Side-chain edits in a minibinder against a Micrococcaceae cupin protein

The target is a cupin domain-containing protein from Micrococcaceae, and the sequence used here may be just one domain of it. Its site combines strands rich in aromatic residues with neighbouring loops that offer both side chains and exposed backbone.

Target sequence: MLERAGDHAFPYSLHDGPPLQMQWHFYGQSEMPVAVQSWELPPGGFEGMHSHGSSDMPLEEVYVVTAGTGHMTIDGKEYMVQAGDAVLAKVGTQHDLRNTGDVPLKLLVVWGQPKPSDYSDFGSAKMARLARDEPSSTREVRGAGTETNRSVDPR

The binder is a 74-residue minibinder made of two helices joined by a loop.

Starting sequence: NKKLKKLEKELKKAEKQHKKNMKFFQKEYKENEKKRGPNSPSVRIQKLMLKLMEEDHAKYMAKLLKEIEKELKQ

Structures and outcomes alike are computed rather than measured, with each effect judged by comparing the predicted interfaces of two designs. Every variant is made by editing the running best, which is initially the starting design, and is then compared with it. Its edits are carried forward only if predicted binding becomes stronger.

1. The first variant changes phenylalanine 25 to valine and aspartate 56 to leucine. Binder Phe25 rests against target Phe10 and Tyr27, while binder Asp56 hydrogen bonds to target Tyr12 and His15. Predicted binding is far weaker, and the binder can no longer be placed reliably. Valine has no aromatic ring and a leucine side chain cannot hydrogen bond, so either edit could be responsible.

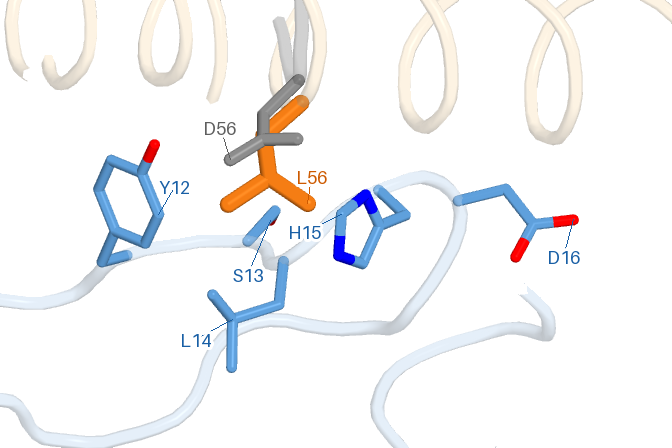
Aspartate 56 to leucine is laid onto the earlier design's pose, with the old side chain gray, the new one orange and target residues, including Tyr12 and His15, blue. The close-ups each come from a single predicted structure, whose polar contacts are dashed; the text goes by what most predictions agree on, which may be fewer bonds.

2. This variant changes asparagine 21 to lysine and lysine 59 to tyrosine. The asparagine hydrogen bonds to the backbone of target Pro11, and the original lysine lies against target His15. The result is a much poorer predicted binder, with no dependable bound arrangement to inspect. A long, charged side chain may fit badly where a short amide meets the target backbone, although the tyrosine could also contribute.

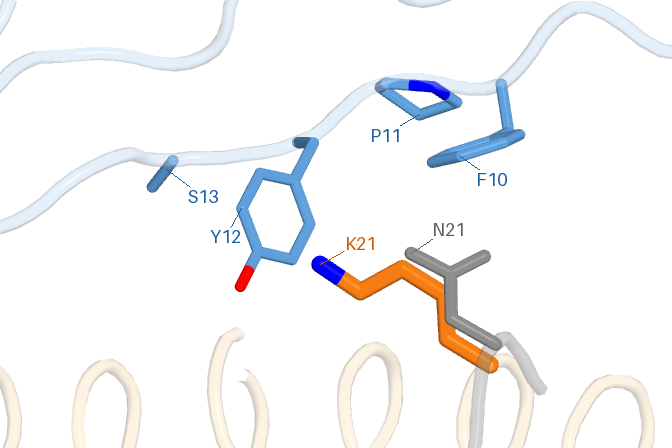
Asparagine 21 to lysine is shown beside target Phe10, Pro11, Tyr12 and Ser13.

3. Three edits come together: phenylalanine 25 to asparagine, methionine 49 to isoleucine and lysine 63 to tyrosine. On the target, the phenylalanine touches Phe10 and Tyr27, the methionine touches Tyr12, Trp24 and Trp111, and the lysine bonds to the Asp16 backbone. Predicted binding is much weaker, and the binder's position becomes uncertain. Putting a small polar group among aromatic rings at position 25 is one plausible cause.

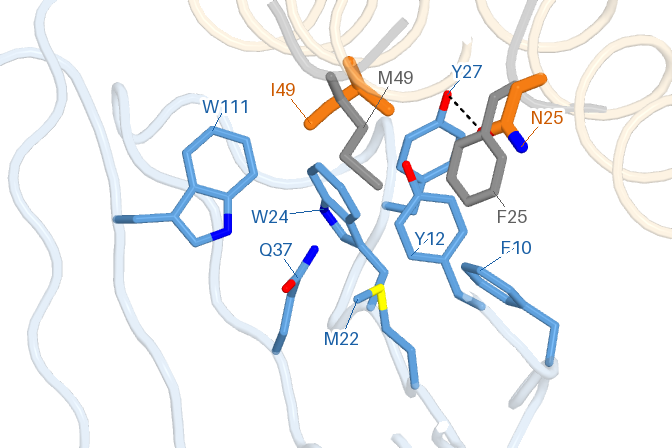
Methionine 49 to isoleucine and phenylalanine 25 to asparagine appear among target Phe10, Tyr12, Trp24, Tyr27 and Trp111.

4. In the first helix, the edits are glutamine 17 to glutamate and tyrosine 29 to histidine. The glutamine sits against target Pro11, and the tyrosine grazes target Tyr27. This variant is a poorer predicted binder. Both new residues keep the same partners, so the contacts do not explain the decline.

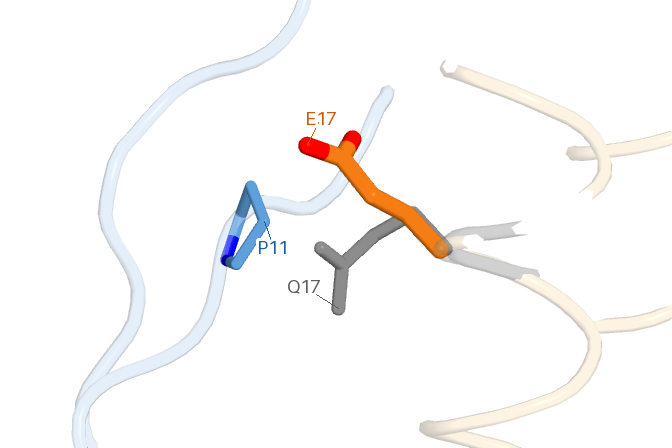
Glutamine 17 to glutamate is drawn next to target Pro11.

5. In the second helix, the edits are isoleucine 45 to histidine and leucine 48 to lysine. The isoleucine covers target Trp24, Pro33, Val34 and Ala35, and the leucine covers target Met57, Leu59 and Trp111. Predicted binding is far weaker, and no trustworthy complex emerges. These target residues form a nonpolar patch, which probably cannot repay the cost of stripping water from polar or charged groups.

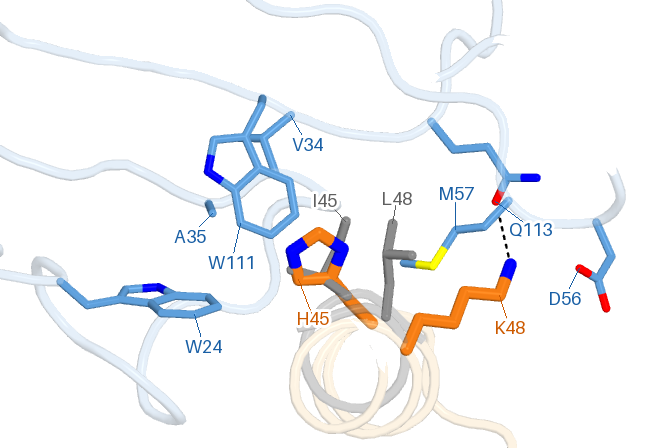
Isoleucine 45 to histidine and leucine 48 to lysine are shown with target Trp24, Val34, Ala35, Met57 and Trp111.

6. Two charges are reversed, with arginine 36 to aspartate and lysine 51 to glutamate. The old residues form salt bridges with target Glu31 and target Asp56, respectively. Predicted binding is about the same, so the starting design remains the running best. Neither new residue holds a lasting contact, while binder Phe25 gains one with target Trp24. The bridges seem to add little, as is common when water competes for charged groups.

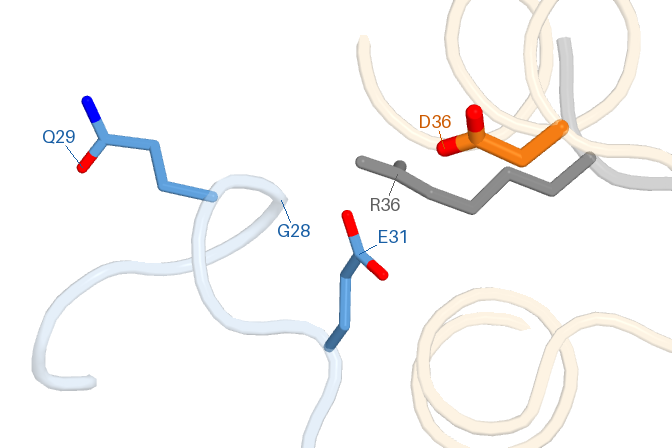
Arginine 36 to aspartate appears near target Gly28, Gln29 and Glu31.

7. The next variant combines leucine 48 to isoleucine, lysine 59 to aspartate and leucine 65 to lysine. Binder Leu48 touches target Met57, Leu59 and Trp111, binder Lys59 touches target His15, and binder Leu65 has no regular partner. It is a better predicted binder, and all three edits are carried forward. The isoleucine additionally reaches target Gln113, and the aspartate stays against target His15. Binder Leu52 now meets target Leu59, and binder Tyr60 forms a backbone-to-backbone hydrogen bond with target His15. The second helix may be seated more closely, though no single edit can take the credit.

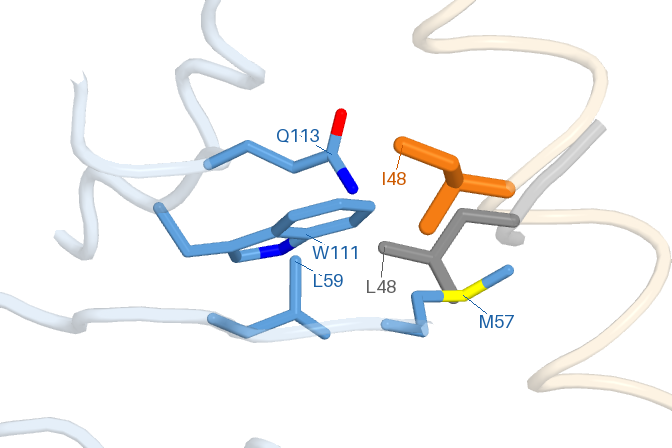
Leucine 48 to isoleucine is shown with target Met57, Leu59, Trp111 and Gln113.

8. The edits glutamate 28 to glutamine and glutamine 46 to valine alter two residues that lie against target Tyr27. Predicted binding is essentially unchanged, and neither edit is kept. Both replacements still touch that ring. Binder Pro41 and Ser42 gain interactions with target Glu31, but binder Phe25 loses its backbone hydrogen bond to target Tyr27 and binder Ile45 leaves target Pro33. These shifts may cancel out.

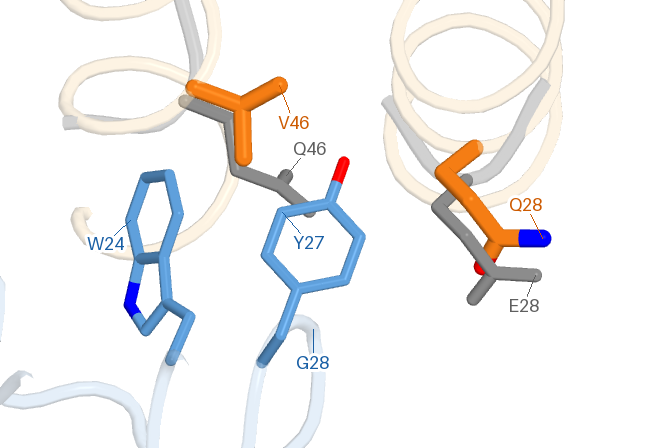
Glutamine 46 to valine and glutamate 28 to glutamine appear with target Trp24, Tyr27 and Gly28.

9. A single edit, asparagine 32 to serine, shortens a first-helix residue that only brushes target Gly28. Predicted binding is stronger, and this variant becomes the running best. Serine makes the same faint contact, so the gain belongs to this edit but is not explained by its contacts. A smaller side chain may simply sit more easily beside the target loop.

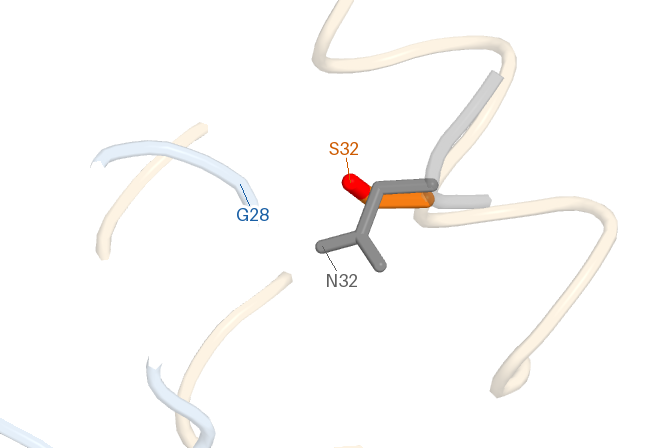
Asparagine 32 to serine is drawn beside target Gly28.

10. This variant pairs glutamate 10 to glutamine with aspartate 56 to methionine. The glutamate skims target Pro19, whereas the aspartate hydrogen bonds to target Tyr12 and the backbone of target His15. It is a far poorer predicted binder and has no reliable placement. Position 56 is the likelier cause, since methionine, like leucine earlier, cannot reproduce the hydrogen bonds of a carboxylate.

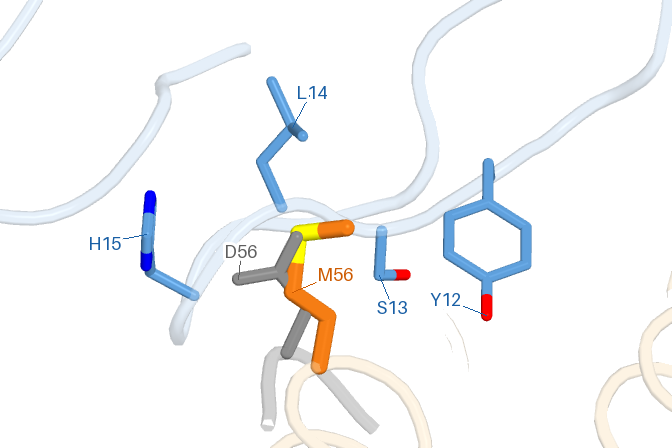
Aspartate 56 to methionine is shown with target Tyr12, Ser13, Leu14 and His15.

11. Here the edits are lysine 30 to glutamate and glutamate 33 to lysine in the first helix, plus proline 38 to alanine in the loop. None of the old residues consistently touches the target. Predicted binding holds level, and the running best stands. The new residues also stay clear of the target, and the two charge swaps offset each other, which may explain the tolerance.

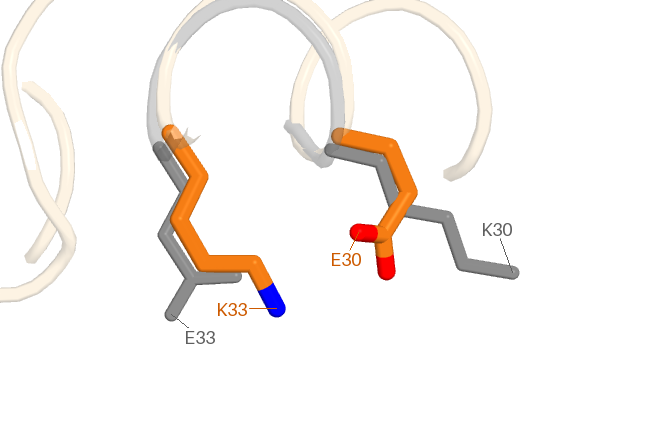
Lysine 30 to glutamate and glutamate 33 to lysine are shown with no target residue near enough to draw.

12. The edit lysine 30 to glutamate is now made alone, again replacing a residue without a stable target partner. The variant is a comparable predicted binder and is set aside. The glutamate finds no partner either, which suggests that charge at this position matters little even without a compensating swap.

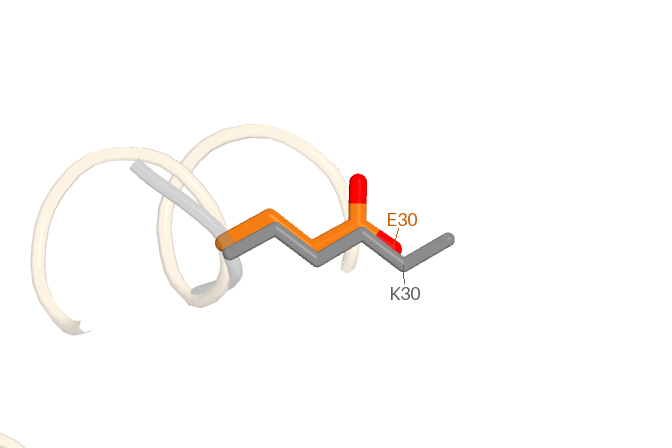
Lysine 30 to glutamate appears with no target residue within drawing range.

13. This variant changes asparagine 21 to serine, glutamate 28 to lysine and lysine 51 to phenylalanine. The old residues meet the target at the Pro11 backbone, Tyr27 and Met57, respectively. Predicted binding is weaker. Binder positions 28 and 51 keep their partners, but the serine lacks the backbone hydrogen bond and only grazes target Phe10. It may be too short, although the other edits cannot be ruled out.

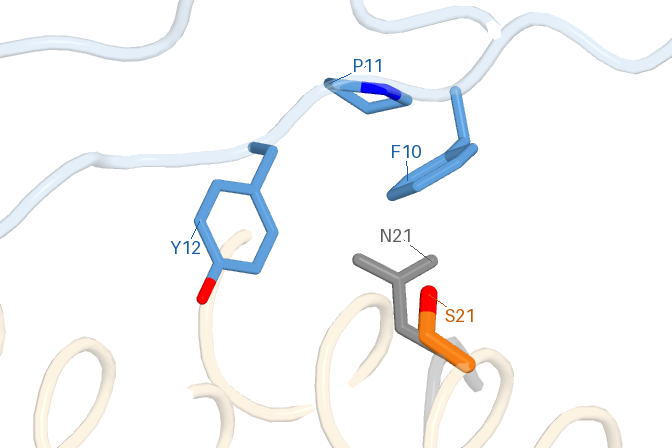
Asparagine 21 to serine is drawn with target Phe10, Pro11 and Tyr12.

14. The edits are glutamate 10 to isoleucine and asparagine 21 to arginine, replacing a light touch on target Pro19 and the residue bonded to the target Pro11 backbone. A much poorer predicted binder results. Arginine preserves that bond and lies against target Phe10 and Tyr12, but the isoleucine makes no lasting contact and binder Tyr60 loses target Pro18 and Pro19. Extra bulk at position 21 may shift the binder, buying local contacts at the expense of distant ones.

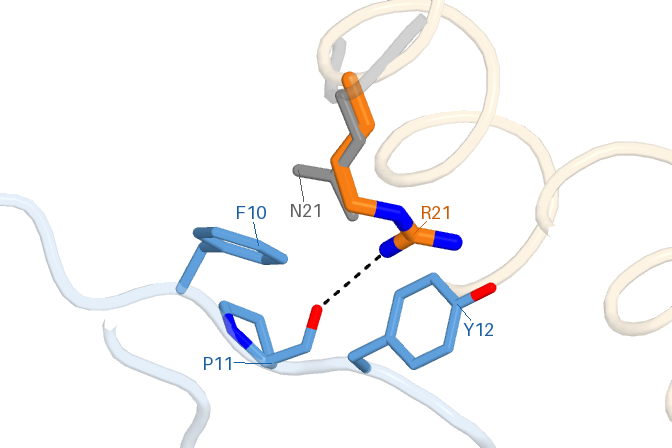
Asparagine 21 to arginine appears beside target Phe10, Pro11 and Tyr12.

15. Next come arginine 36 to methionine and aspartate 56 to glutamate. On the target, the arginine touches Glu31 and bonds to the Gly28 backbone, while the aspartate bonds to Tyr12 and the His15 backbone. Predicted binding is far weaker. Methionine still touches target Glu31, and glutamate bonds to the target Tyr12 and His15 side chains, but both bonds to the backbone are gone. Because position 36 tolerates aspartate in variant 6, the extra length of glutamate is the more likely problem.

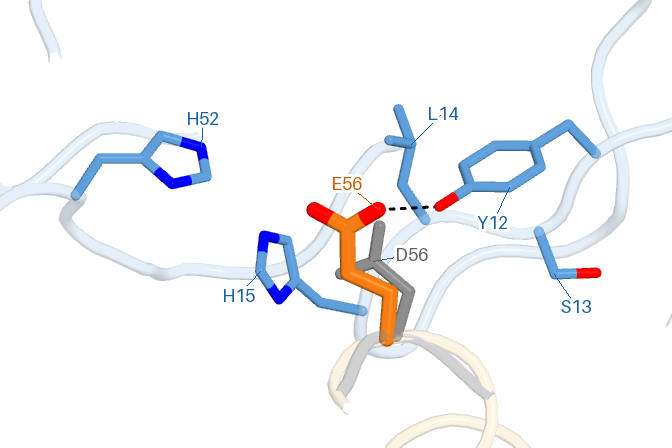
Aspartate 56 to glutamate is shown with target Tyr12, Leu14, His15 and His52.

16. This variant joins phenylalanine 25 to tyrosine with glutamate 28 to arginine. The phenylalanine nestles among target Phe10, Trp24 and Tyr27, and the glutamate also touches that Tyr27. It is a far poorer predicted binder. The new tyrosine loses target Trp24, even as the arginine adds a bond to the target Tyr27 backbone and binder Asn21 reaches target Phe10. The added hydroxyl may suit this aromatic cluster badly, or the charge reversal may be costly.

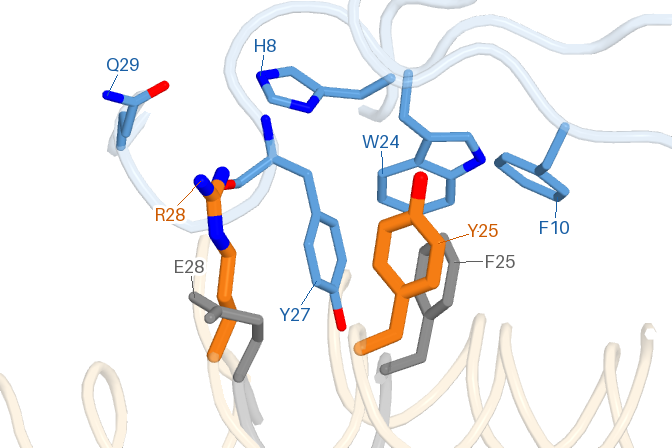
Phenylalanine 25 to tyrosine and glutamate 28 to arginine appear with target Phe10, Trp24, Tyr27 and Gln29.

17. The same pair, phenylalanine 25 to tyrosine and glutamate 28 to arginine, is combined with arginine 36 to lysine. The first two old residues face the target's aromatic cluster, and the third meets target Gly28 and Glu31. Predicted binding is weaker than for the running best. The lysine forms a salt bridge with target Glu31, which also gains contacts from binder Ser40, Pro41 and Ser42. These may soften the loss, but the tyrosine again misses target Trp24, and target Tyr27 loses both binder Phe24 and its bond to the backbone at position 25.

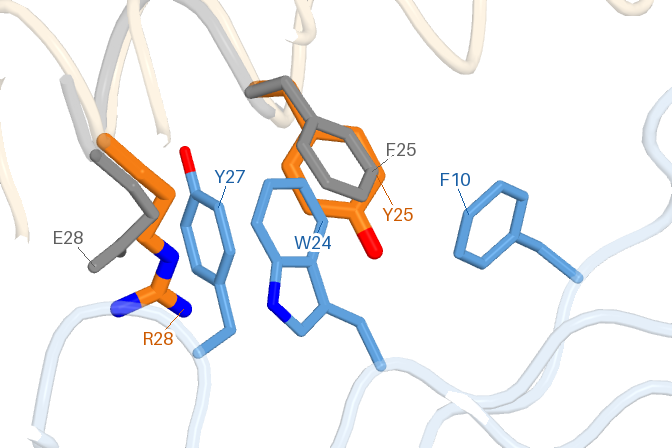
Phenylalanine 25 to tyrosine and glutamate 28 to arginine are drawn with target Phe10, Trp24 and Tyr27.

18. The edits are isoleucine 48 to leucine and aspartate 59 to arginine. The isoleucine touches target Met57, Leu59, Trp111 and Gln113, and the aspartate touches target His15 and Asp16. This is a poorer predicted binder. Arginine keeps both partners, but leucine loses target Leu59 and Gln113, and binder Leu52 also leaves target Leu59. Together with variant 7, this suggests a benefit from isoleucine's branching at position 48, an acidic residue at position 59, or both.

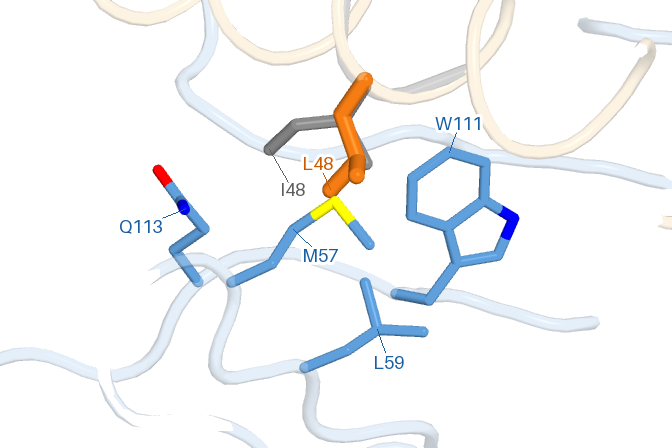
Isoleucine 48 to leucine is shown among target Met57, Leu59, Trp111 and Gln113.

19. This variant changes serine 40 to alanine and methionine 49 to glycine. The serine lies in the loop without a regular target partner, while the methionine contacts target Tyr12, Trp24 and Trp111. Predicted binding is stronger, and both edits are kept. Alanine stays off the target, and glycine scarcely reaches the two tryptophans. Binder Asn21 gains target Phe10, while binder Phe24 and Ile45 lose target Tyr27 and Trp24, respectively. The contacts do not readily explain the gain. Removing methionine might relieve crowding, but neither edit is tested alone.

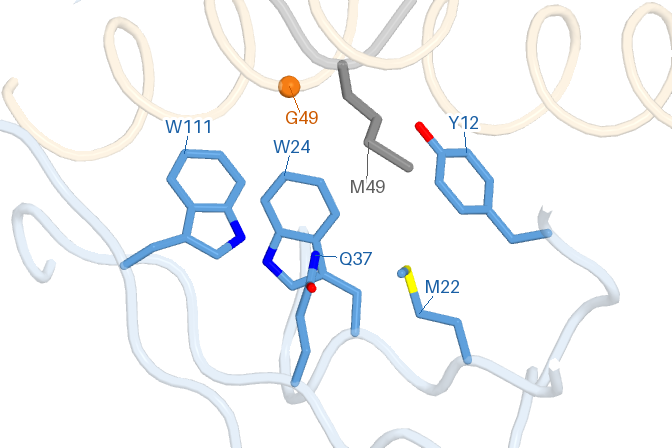
Methionine 49 to glycine appears with target Tyr12, Met22, Trp24, Gln37 and Trp111.

Variant 19 is the best design overall, a far better predicted binder than the start, with a confidently modelled interface. It carries asparagine 32 to serine, serine 40 to alanine, leucine 48 to isoleucine, methionine 49 to glycine, lysine 59 to aspartate and leucine 65 to lysine.

Final sequence: NKKLKKLEKELKKAEKQHKKNMKFFQKEYKESEKKRGPNAPSVRIQKIGLKLMEEDHADYMAKLKKEIEKELKQ

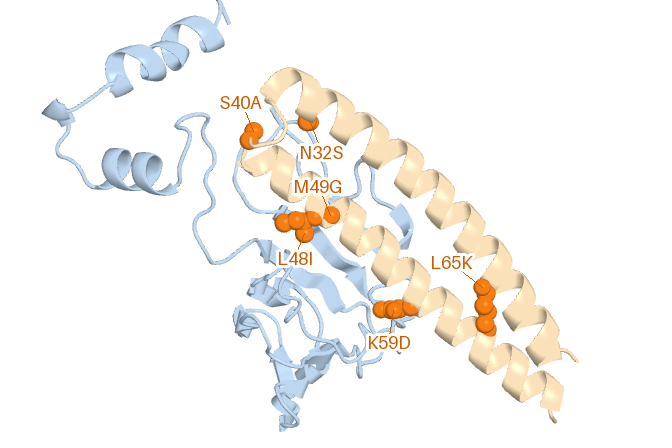
The whole final complex has the target in pale blue and the binder in pale orange, with side chains that differ from the start as orange spheres.

For this target, the predictions favor a binder that covers two nonpolar regions. Phenylalanine at position 25 fits among target Phe10, Trp24 and Tyr27, while binder Ile45, Ile48 and Leu52 cover the patch around target Trp111. They also favor short polar side chains that reach the target backbone: asparagine at position 21 for target Pro11, and aspartate at position 56 for target His15, with a further bond to the target Tyr12 side chain. Binder Tyr60 extends the interface along the adjoining target loop.

Serine is favored at binder position 32, the only gain traced to one edit. Glycine at 49 and aspartate at 59 belong to favored combinations, while charge at 30 and the starting salt bridges from 36 and 51 appear dispensable. Although the evidence comes from grouped edits, the predictions argue against polar or charged residues at 45 and 48, long basic residues at 21, smaller or hydroxyl-bearing residues at 25, positive charge at 28, and nonpolar or longer replacements for the aspartate at 56.